The target is a PglD N-terminal domain-containing protein from Actinomycetes.

Target sequence: MDALVIVGAGGHGRELLEVVEAVNEVEPTYDILGVLDDGEPDLDLLATYGVRHLGPVSLLADLDARYVLGIGSPYARRAIDRAATGWGRVPVTLVHPAAMVGRRVTLGPGSVVCGFASITSNVLTGRHAHVNVAATVGHDCRLGDYTTLAPGARISGAATIGDGATVGSGAVVRQGLTVGAGAVVGAGAVVIRELPAEVVAVGVPAHHRPPVPQLGWY

Starting minibinder: SKITKTTDRYLFAGTENIFTKFRDEDGNIILQIEYDGNDDAEYTIEFTWDENGKLADEEVRVRFR

Here is the predicted structure of the unmutated complex.
């Protein structure tokens, strides 16, 4: 079994603990050493998952284990990926057994696919892409590095989701569109036009203000 | 050496997320603080830039409550 630590002791980290438990129920794969967090997590709550808070995120440099990021922020995932890579740590790609992932799908290192998510055919994701519960990704999509699809997000076929872009809960991206790097699609929004890099788009149909310079993704 | 500050707010998975970025006089981000209302999480990222204007380091802290 592979030694594994979860980075992030919050709700998403606990969702990943559920994914690991589900994977291990099918076939013992991961030995969870504990969670890393720079704050003061709820130790009693973590104990209900059978895990401990091992220490700050920087402790990853000293653990002979693989890791996965229970972190929703693309910026935080990128920063930790860079640090972990410099320390020689290797992420796992984590897929819930109840997810549907087509045979012609390639998931980048550190990517996470939660339960009931569906990734159909000829899809590529970059590093540390997170496809949350019940999100769907249509045929021929490209997800960049550190992308986040919130629960129930609907990415129609042949779409491109740029590096670090975030698609909010229940949002829809129409077929063939590009969501620019670092862009944020608000919860419930319906994107029917191309989105530039680093914009926040909301509404039905989604609209955005001009790009805010230097949000820092590029 | 004038540091500028910008703040953006948006709804992501049903709750508010807040980004605060601090930049040096050249426009380089030196500190980013992100609050994630869904996880009640704070992400702090400090950026270090070399003399050629290239990113040399990112130091992150992740705190959940």
């Amino acid at each position: 079994m592979d030694a594994l630590v979860i980075v992030g002791a919050g709700g998403h980290g606990r969702e990943l603990l559920e994914v690991v438990e589900a994977v291990n129920e099918v076939e013992p794969t991961y030995d969870i050493l504990g969670v890393l967090d720079d704050g003061e997590p709820d130790l009693d709550l973590l104990a209900t998952y059978g895990v401990r808070h091992l220490g700050p995120v920087s402790l990853l440099a000293d653990l002979d284990a693989r890791y996965v990021l229970g972190i929703g922020s693309p910026y935080a995932r990128r920063a930790i990926d860079r640090a972990a890579t410099g320390w020689g740590r290797v992420p796992v790609t984590l897929v819930h057994p109840a997810a549907m992932v087509g045979r012609r799908v390639t998931l980048g290192p550190g990517s996470v696919v939660c339960g009931f998510a569906s990734i159909t055919s000829n899809v590529l994701t970059g590093r540390h892409a997170h496809v949350n519960v019940a999100a769907t990704v249509g045929h021929d999509c490209r997800l960049g590095d550190y992308t986040t699809l919130a629960p129930g997000a609907r990415i129609s076929g042949a779409a491109t989701i740029g590096d670090g872009a975030t698609v909010g809960s229940g949002a829809v991206v129409r077929q063939g569109l590009t969501v620019g790097a670092g862009a944020v699609v608000g919860a419930g929004a319906v994107v029917i036009r191309e989105l530039p890099a680093e914009v926040v788009a909301v509404g039905v149909p989604a609209h955005h203000r001009p790009p805010v310079p230097q949000l820092g993704w590029y | 050496s004038k540091i500028t500050k910008t703040t953006d707010r948006y709804l992501f998975a049903g709750t508010e997320n807040i980004f605060t970025k601090f930049r040096d006089e050249d426009g380089n981000i030196i500190l980013q603080i992100e609050y994630d209302g869904n996880d009640d999480a704070e992400y702090t990222i400090e950026f270090t830039w070399d003399e050629n204007g290239k990113l040399a380091d990112e130091e992150v802290r992740v705190r959940f409550r």

None of these binders has been made or assayed, so every structure and binding effect is a prediction.

## Design 1: position 34

The first mutation puts lysine in place of binder Glu34, which hydrogen-bonds to target Ser73. It leaves a weaker predicted binder, and the starting sequence remains the working design. The variant has no reliable modelled placement on the target. A likely reason is that glutamate can accept a hydrogen bond from serine, whereas charged lysine can only donate.

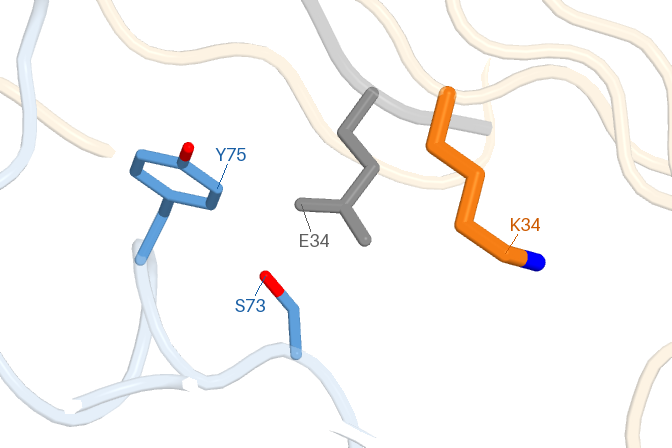
Lysine (orange) in place of Glu34 (gray), with target Ser73 and Tyr75 (blue). Throughout, dashed lines are the polar contacts of just the one model drawn; a bond that most other predictions lack is treated as absent in the text.

## Design 2: positions 13 and 19

This design has glycine in place of Ala13, which grazes target Ser169, and valine in place of Phe19, which rests on target Tyr75. Its predicted binding resembles that of the working design, and neither mutation is kept. Gly13 stays at the margin of the interface, and Val19 makes no lasting contact. Unless the two changes offset each other, the phenyl ring seems to contribute little.

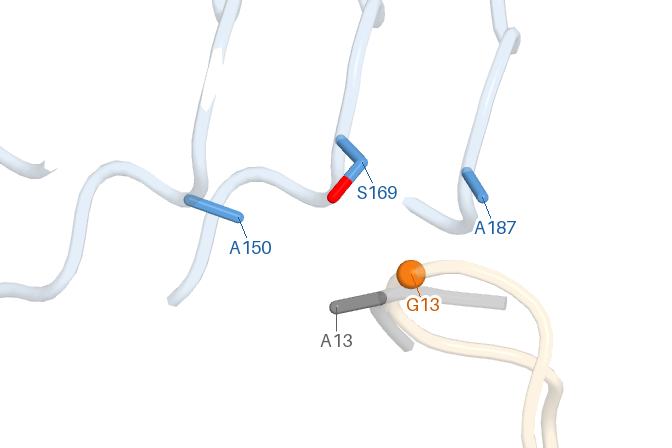
Glycine in place of Ala13, near target Ala150, Ser169 and Ala187.

## Design 3: positions 29 and 38

Two binder loops change, with valine in place of Ile29 and tyrosine in place of Asn38. Ile29 brushes target Gln214, Leu215 and Gly216, while Asn38 has no regular partner. With these mutations, predicted binding improves, and both enter the working design.

Val29 makes no consistent contact, but Tyr38 lies against target Glu15 and hydrogen-bonds to it. Elsewhere some packing is lost, while binder Phe12 gains a backbone hydrogen bond with target Ser169, and binder Lys21 bonds to target Tyr75 and Glu198. Tyrosine's longer reach plausibly explains the gain, though neither mutation is tested alone.

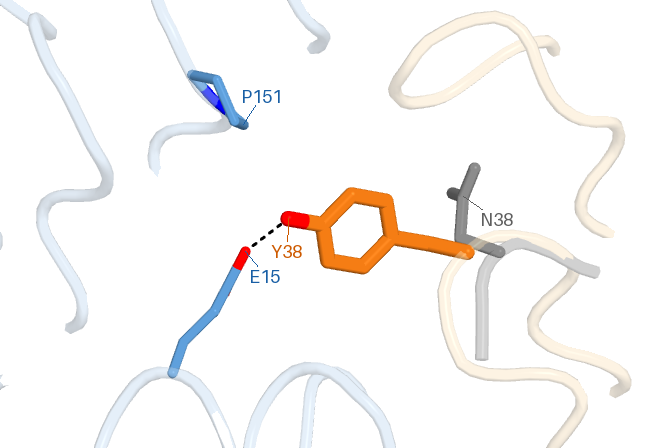
Tyrosine in place of Asn38, with target Glu15 and Pro151.

## Design 4: positions 12 and 43

A variant is built with leucine in place of Phe12 and phenylalanine in place of Tyr43. Phe12 covers target Thr148, Ala150 and Thr166. Tyr43 sits against target Ile71, Ser73 and Ala76 and hydrogen-bonds to the Gly72 backbone. The variant is predicted to be neither stronger nor weaker, and is set aside.

Leu12 covers much the same patch and retains the bond to target Ser169. Phe43 keeps its packing but loses the hydrogen bond. Preserving nonpolar bulk appears sufficient for this pair.

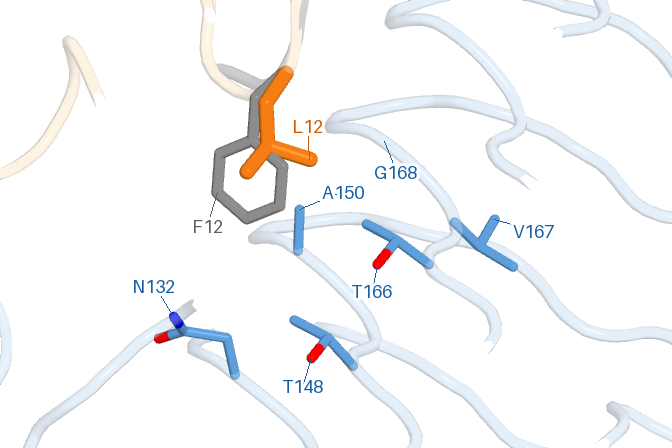
Leucine in place of Phe12, among target residues including Thr148, Ala150, Thr166 and Gly168.

## Design 5: positions 10 and 62

Here the binder carries phenylalanine in place of Tyr10, which leans on target Val184, and isoleucine in place of Val62, which touches target Ile71 and bonds through its backbone to target Asp38. The pair leaves the binder weaker in prediction and is dropped.

Both new residues add contacts, Phe10 with target Val200 and Ile62 with target Gly39 and Ile80. However, binder Phe12 and Lys21 lose the polar links gained in design 3. That trade may be unfavorable, but the cost cannot be assigned to either mutation.

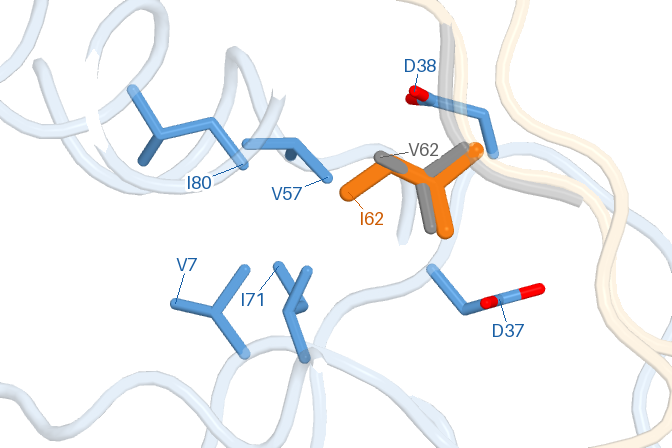
Isoleucine in place of Val62, near target Asp38, Val57, Ile71 and Ile80.

## Design 6: position 62

Histidine in place of Val62 puts a polar ring where valine meets target Ile71. Computed binding is close to that of the working design, which keeps valine. His62 gives up the Ile71 contact, but hydrogen-bonds to target Asp37 and keeps a backbone bond to target Asp38. The polar gain may balance the lost packing.

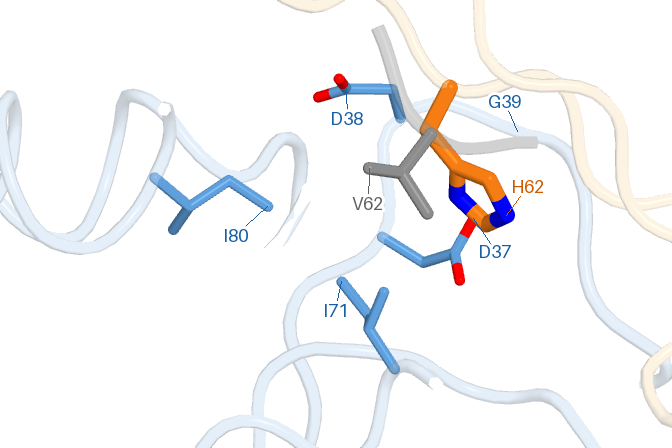
Histidine in place of Val62, beside target Asp37, Asp38 and Ile71.

## Design 7: position 28

The mutation is isoleucine in place of Asn28, a loop residue lying against target Leu215. With it, predicted binding weakens sharply, and asparagine stays. No dependable complex emerges, and one packing contact hardly explains so large a loss. Asparagine can adopt turn conformations that branched isoleucine resists, so the loop's shape may be disturbed.

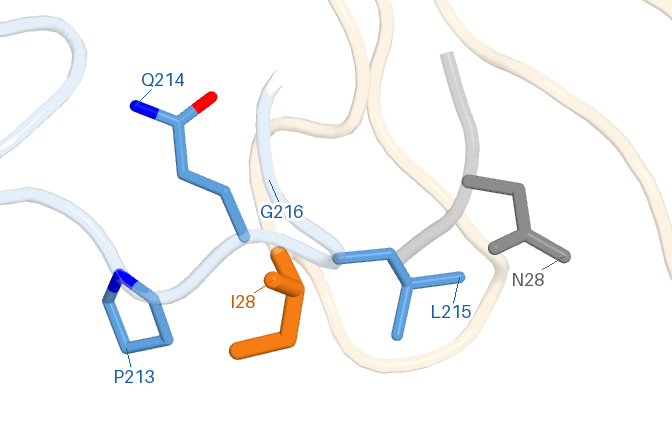
Isoleucine in place of Asn28, overlaid on the working design's pose near target Pro213, Gln214, Leu215 and Gly216.

## Design 8: position 47

This variant has glutamate in place of Phe47, a strand residue that only skims target Arg78. It is by far the weaker predicted binder and is discarded. Although glutamate might in principle pair with that arginine, the model finds no convincing bound arrangement. The ring may support the binder's fold or a nonpolar edge of the interface, where a charge would be costly.

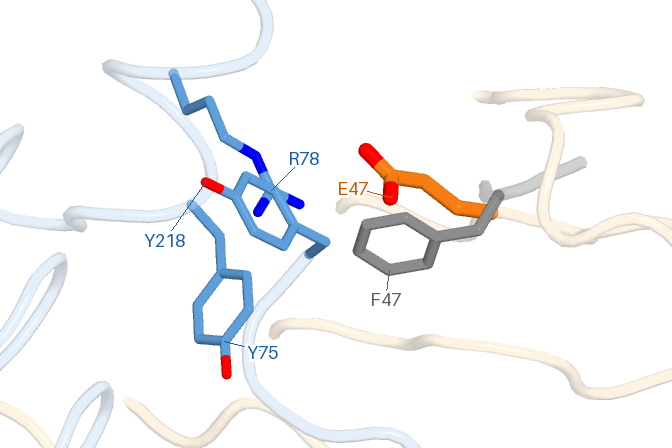
Glutamate in place of Phe47, superimposed on the working design's pose with target Tyr75, Arg78 and Tyr218.

## Design 9: position 12

Histidine in place of Phe12 changes the ring covering target Thr148, Ala150 and Thr166. This makes for a weaker expected binder, so phenylalanine remains. Binder His12 only grazes target Ala150, Thr166 and Gly168. Since leucine is tolerated in design 4, this patch probably values hydrophobicity above aromaticity.

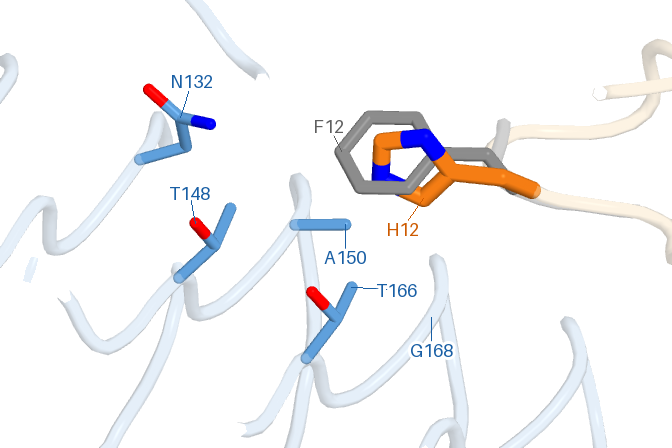
Histidine in place of Phe12, facing target Thr148, Ala150, Thr166 and Gly168.

## Design 10: positions 45 and 47

Alanine in place of Ile45 is combined with glutamate in place of Phe47. The isoleucine presses on target Tyr75, and the phenylalanine just reaches target Arg78. Predicted binding trails far behind that of the working design, which stands unchanged. Again the binder cannot be placed with confidence. Glu47 alone causes a large loss, so the effect of shortening Ile45 remains unknown.

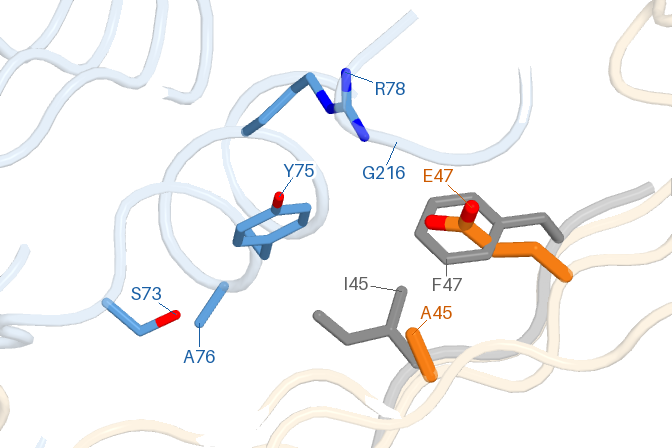
Glutamate in place of Phe47 and alanine in place of Ile45, near target Tyr75, Ala76 and Arg78.

## Design 11: position 10

Alanine in place of Tyr10 removes the ring that rests on target Val184. With this mutation, modelled binding falls steeply, and tyrosine is retained. Ala10 scarcely reaches target Val184 and Val200, and nearby binder Phe12 loses its hold on target Thr148 and Ser169. The large side chain probably both covers the valine surface and helps position the adjoining loop.

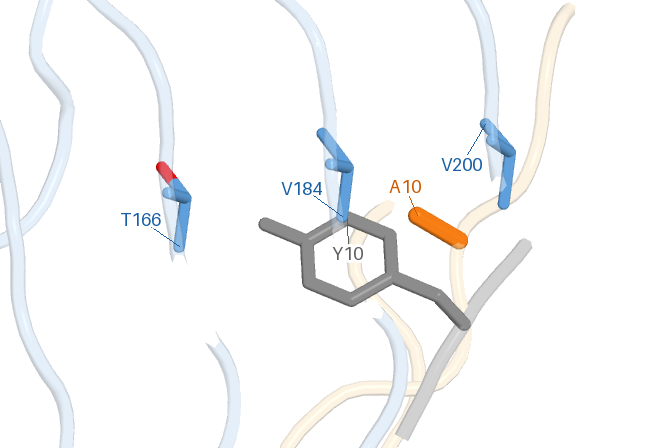
Alanine in place of Tyr10, with target Thr166, Val184 and Val200.

## Design 12: position 12

Another variant carries aspartate in place of Phe12, over target Thr148, Ala150 and Thr166. It is predicted to be the weaker binder and is not kept. Asp12 makes no stable contact. Binder Leu11 also loses a backbone bond with target Ala187, and binder Asp8 a salt bridge with target Arg209. As with histidine, a polar group seems poorly repaid for shedding water against this methyl-rich surface.

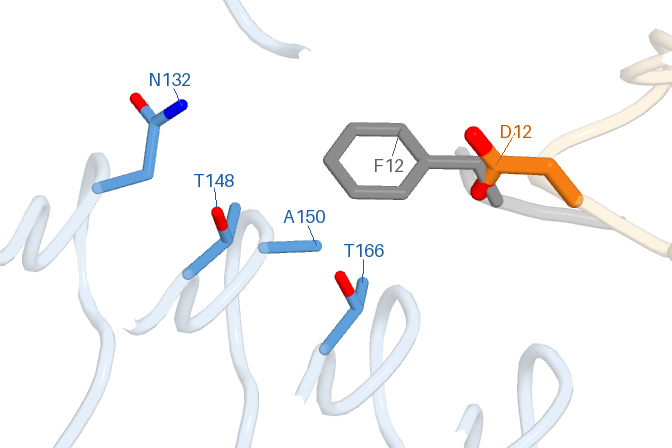
Aspartate in place of Phe12, opposite target Asn132, Thr148, Ala150 and Thr166.

## Design 13: position 9

Valine in place of Arg9 alters a strand residue in only glancing contact with target Val200. The mutation leaves a weaker predicted binder, and arginine stays. Val9 has no persistent partner, and neighboring Asp8 loses its salt bridge to target Arg209, although binder Phe12 and Phe19 gain packing. The effect may be indirect, through the seating of this strand.

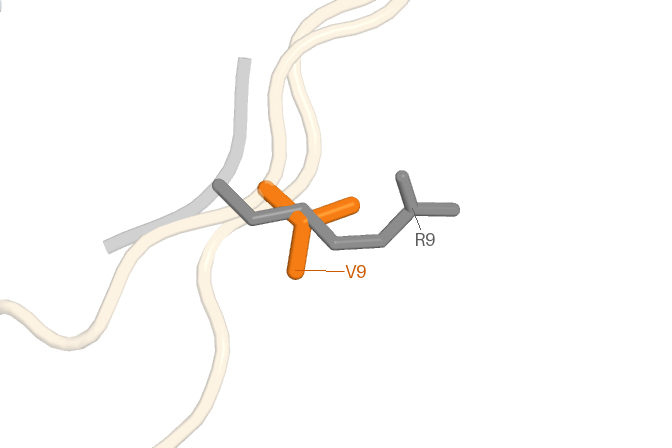
Valine in place of Arg9, with no target residue near enough to be shown.

## Design 14: position 64

This design has serine in place of Phe64, which lies against target Gly8, Ala9, Gly10 and Asp37. Its predicted binding surpasses that of the working design, and the mutation is carried forward.

Ser64 still touches target Ala9 and hydrogen-bonds to target Asp37 and the Gly10 backbone. Binder Asp39 also gains bonds to the backbones of target Gly11 and Gly72. A site lined with backbone groups and a carboxylate seems better served by a small hydroxyl than by a bulky ring.

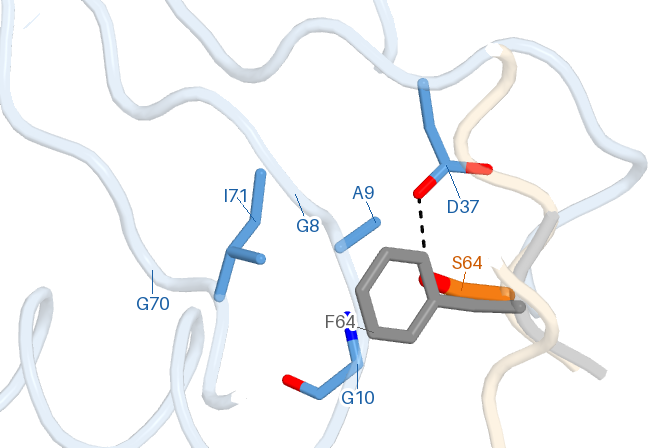
Serine in place of Phe64, beside target Gly8, Ala9, Gly10 and Asp37.

## Design 15: position 19

The mutation is arginine in place of Phe19, which in the current working design rests on target Tyr75. With arginine, predicted binding improves, and the variant becomes the working design.

Arg19 lies against the same tyrosine, and binder Phe12 gains a further backbone hydrogen bond to target Ser169. The contacts alone say little about why. A cation–π attraction to the tyrosine ring is plausible, and would fit the absence of any gain with valine in design 2.

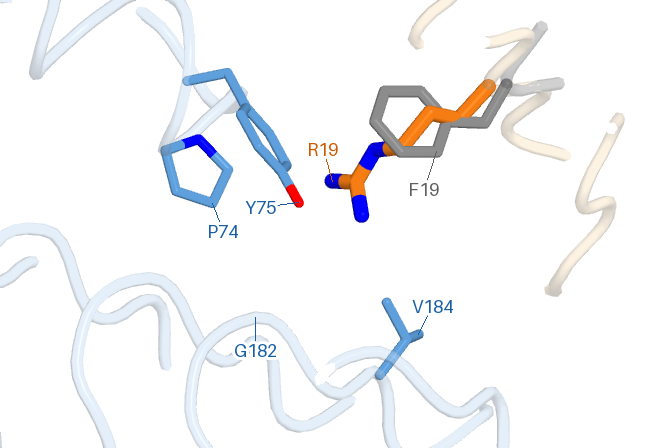
Arginine in place of Phe19, with target Pro74, Tyr75, Gly182 and Val184.

## What the predictions favor

Design 15 is the best of the series and is predicted to bind far better than the starting sequence, with a confidently modelled interface. It carries the mutations to Arg19, Val29, Tyr38 and Ser64.

Final sequence: SKITKTTDRYLFAGTENIRTKFRDEDGNVILQIEYDGYDDAEYTIEFTWDENGKLADEEVRVRSR

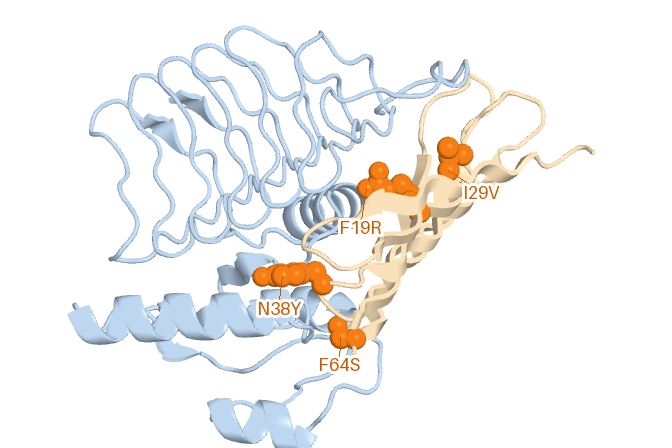
The final complex, with the target pale blue, the binder pale orange and the side chains that differ from the start as orange spheres.

The predictions favor bulk over the target's nonpolar patches. Binder position 10 does best with tyrosine against target Val184, and position 12 suits phenylalanine, or apparently leucine, over target Ala150 and Thr166. Position 43 carries an aromatic ring against target Ile71 and Ala76, and its hydroxyl seems dispensable.

Polar sites favor matched partners: glutamate at 34 for target Ser73, serine at 64 for target Gly10 and Asp37, and probably tyrosine at 38 for target Glu15. Arginine is preferred at 19, beside target Tyr75. Position 62 bonds through its backbone and accepts valine or histidine. The modelled salt bridges from binder Lys21 to target Glu198, and from binder Glu58 to target Arg78 and Arg82, look worth preserving, though neither position is varied.

The changes to avoid are polar side chains at 12, truncation at 10, charge reversal at 34 and an acid at 47. Sparse contact does not make a residue safe to replace: binder Arg9, Asn28 and Phe47 touch little of the target, yet the substitution tried at each lowers predicted binding.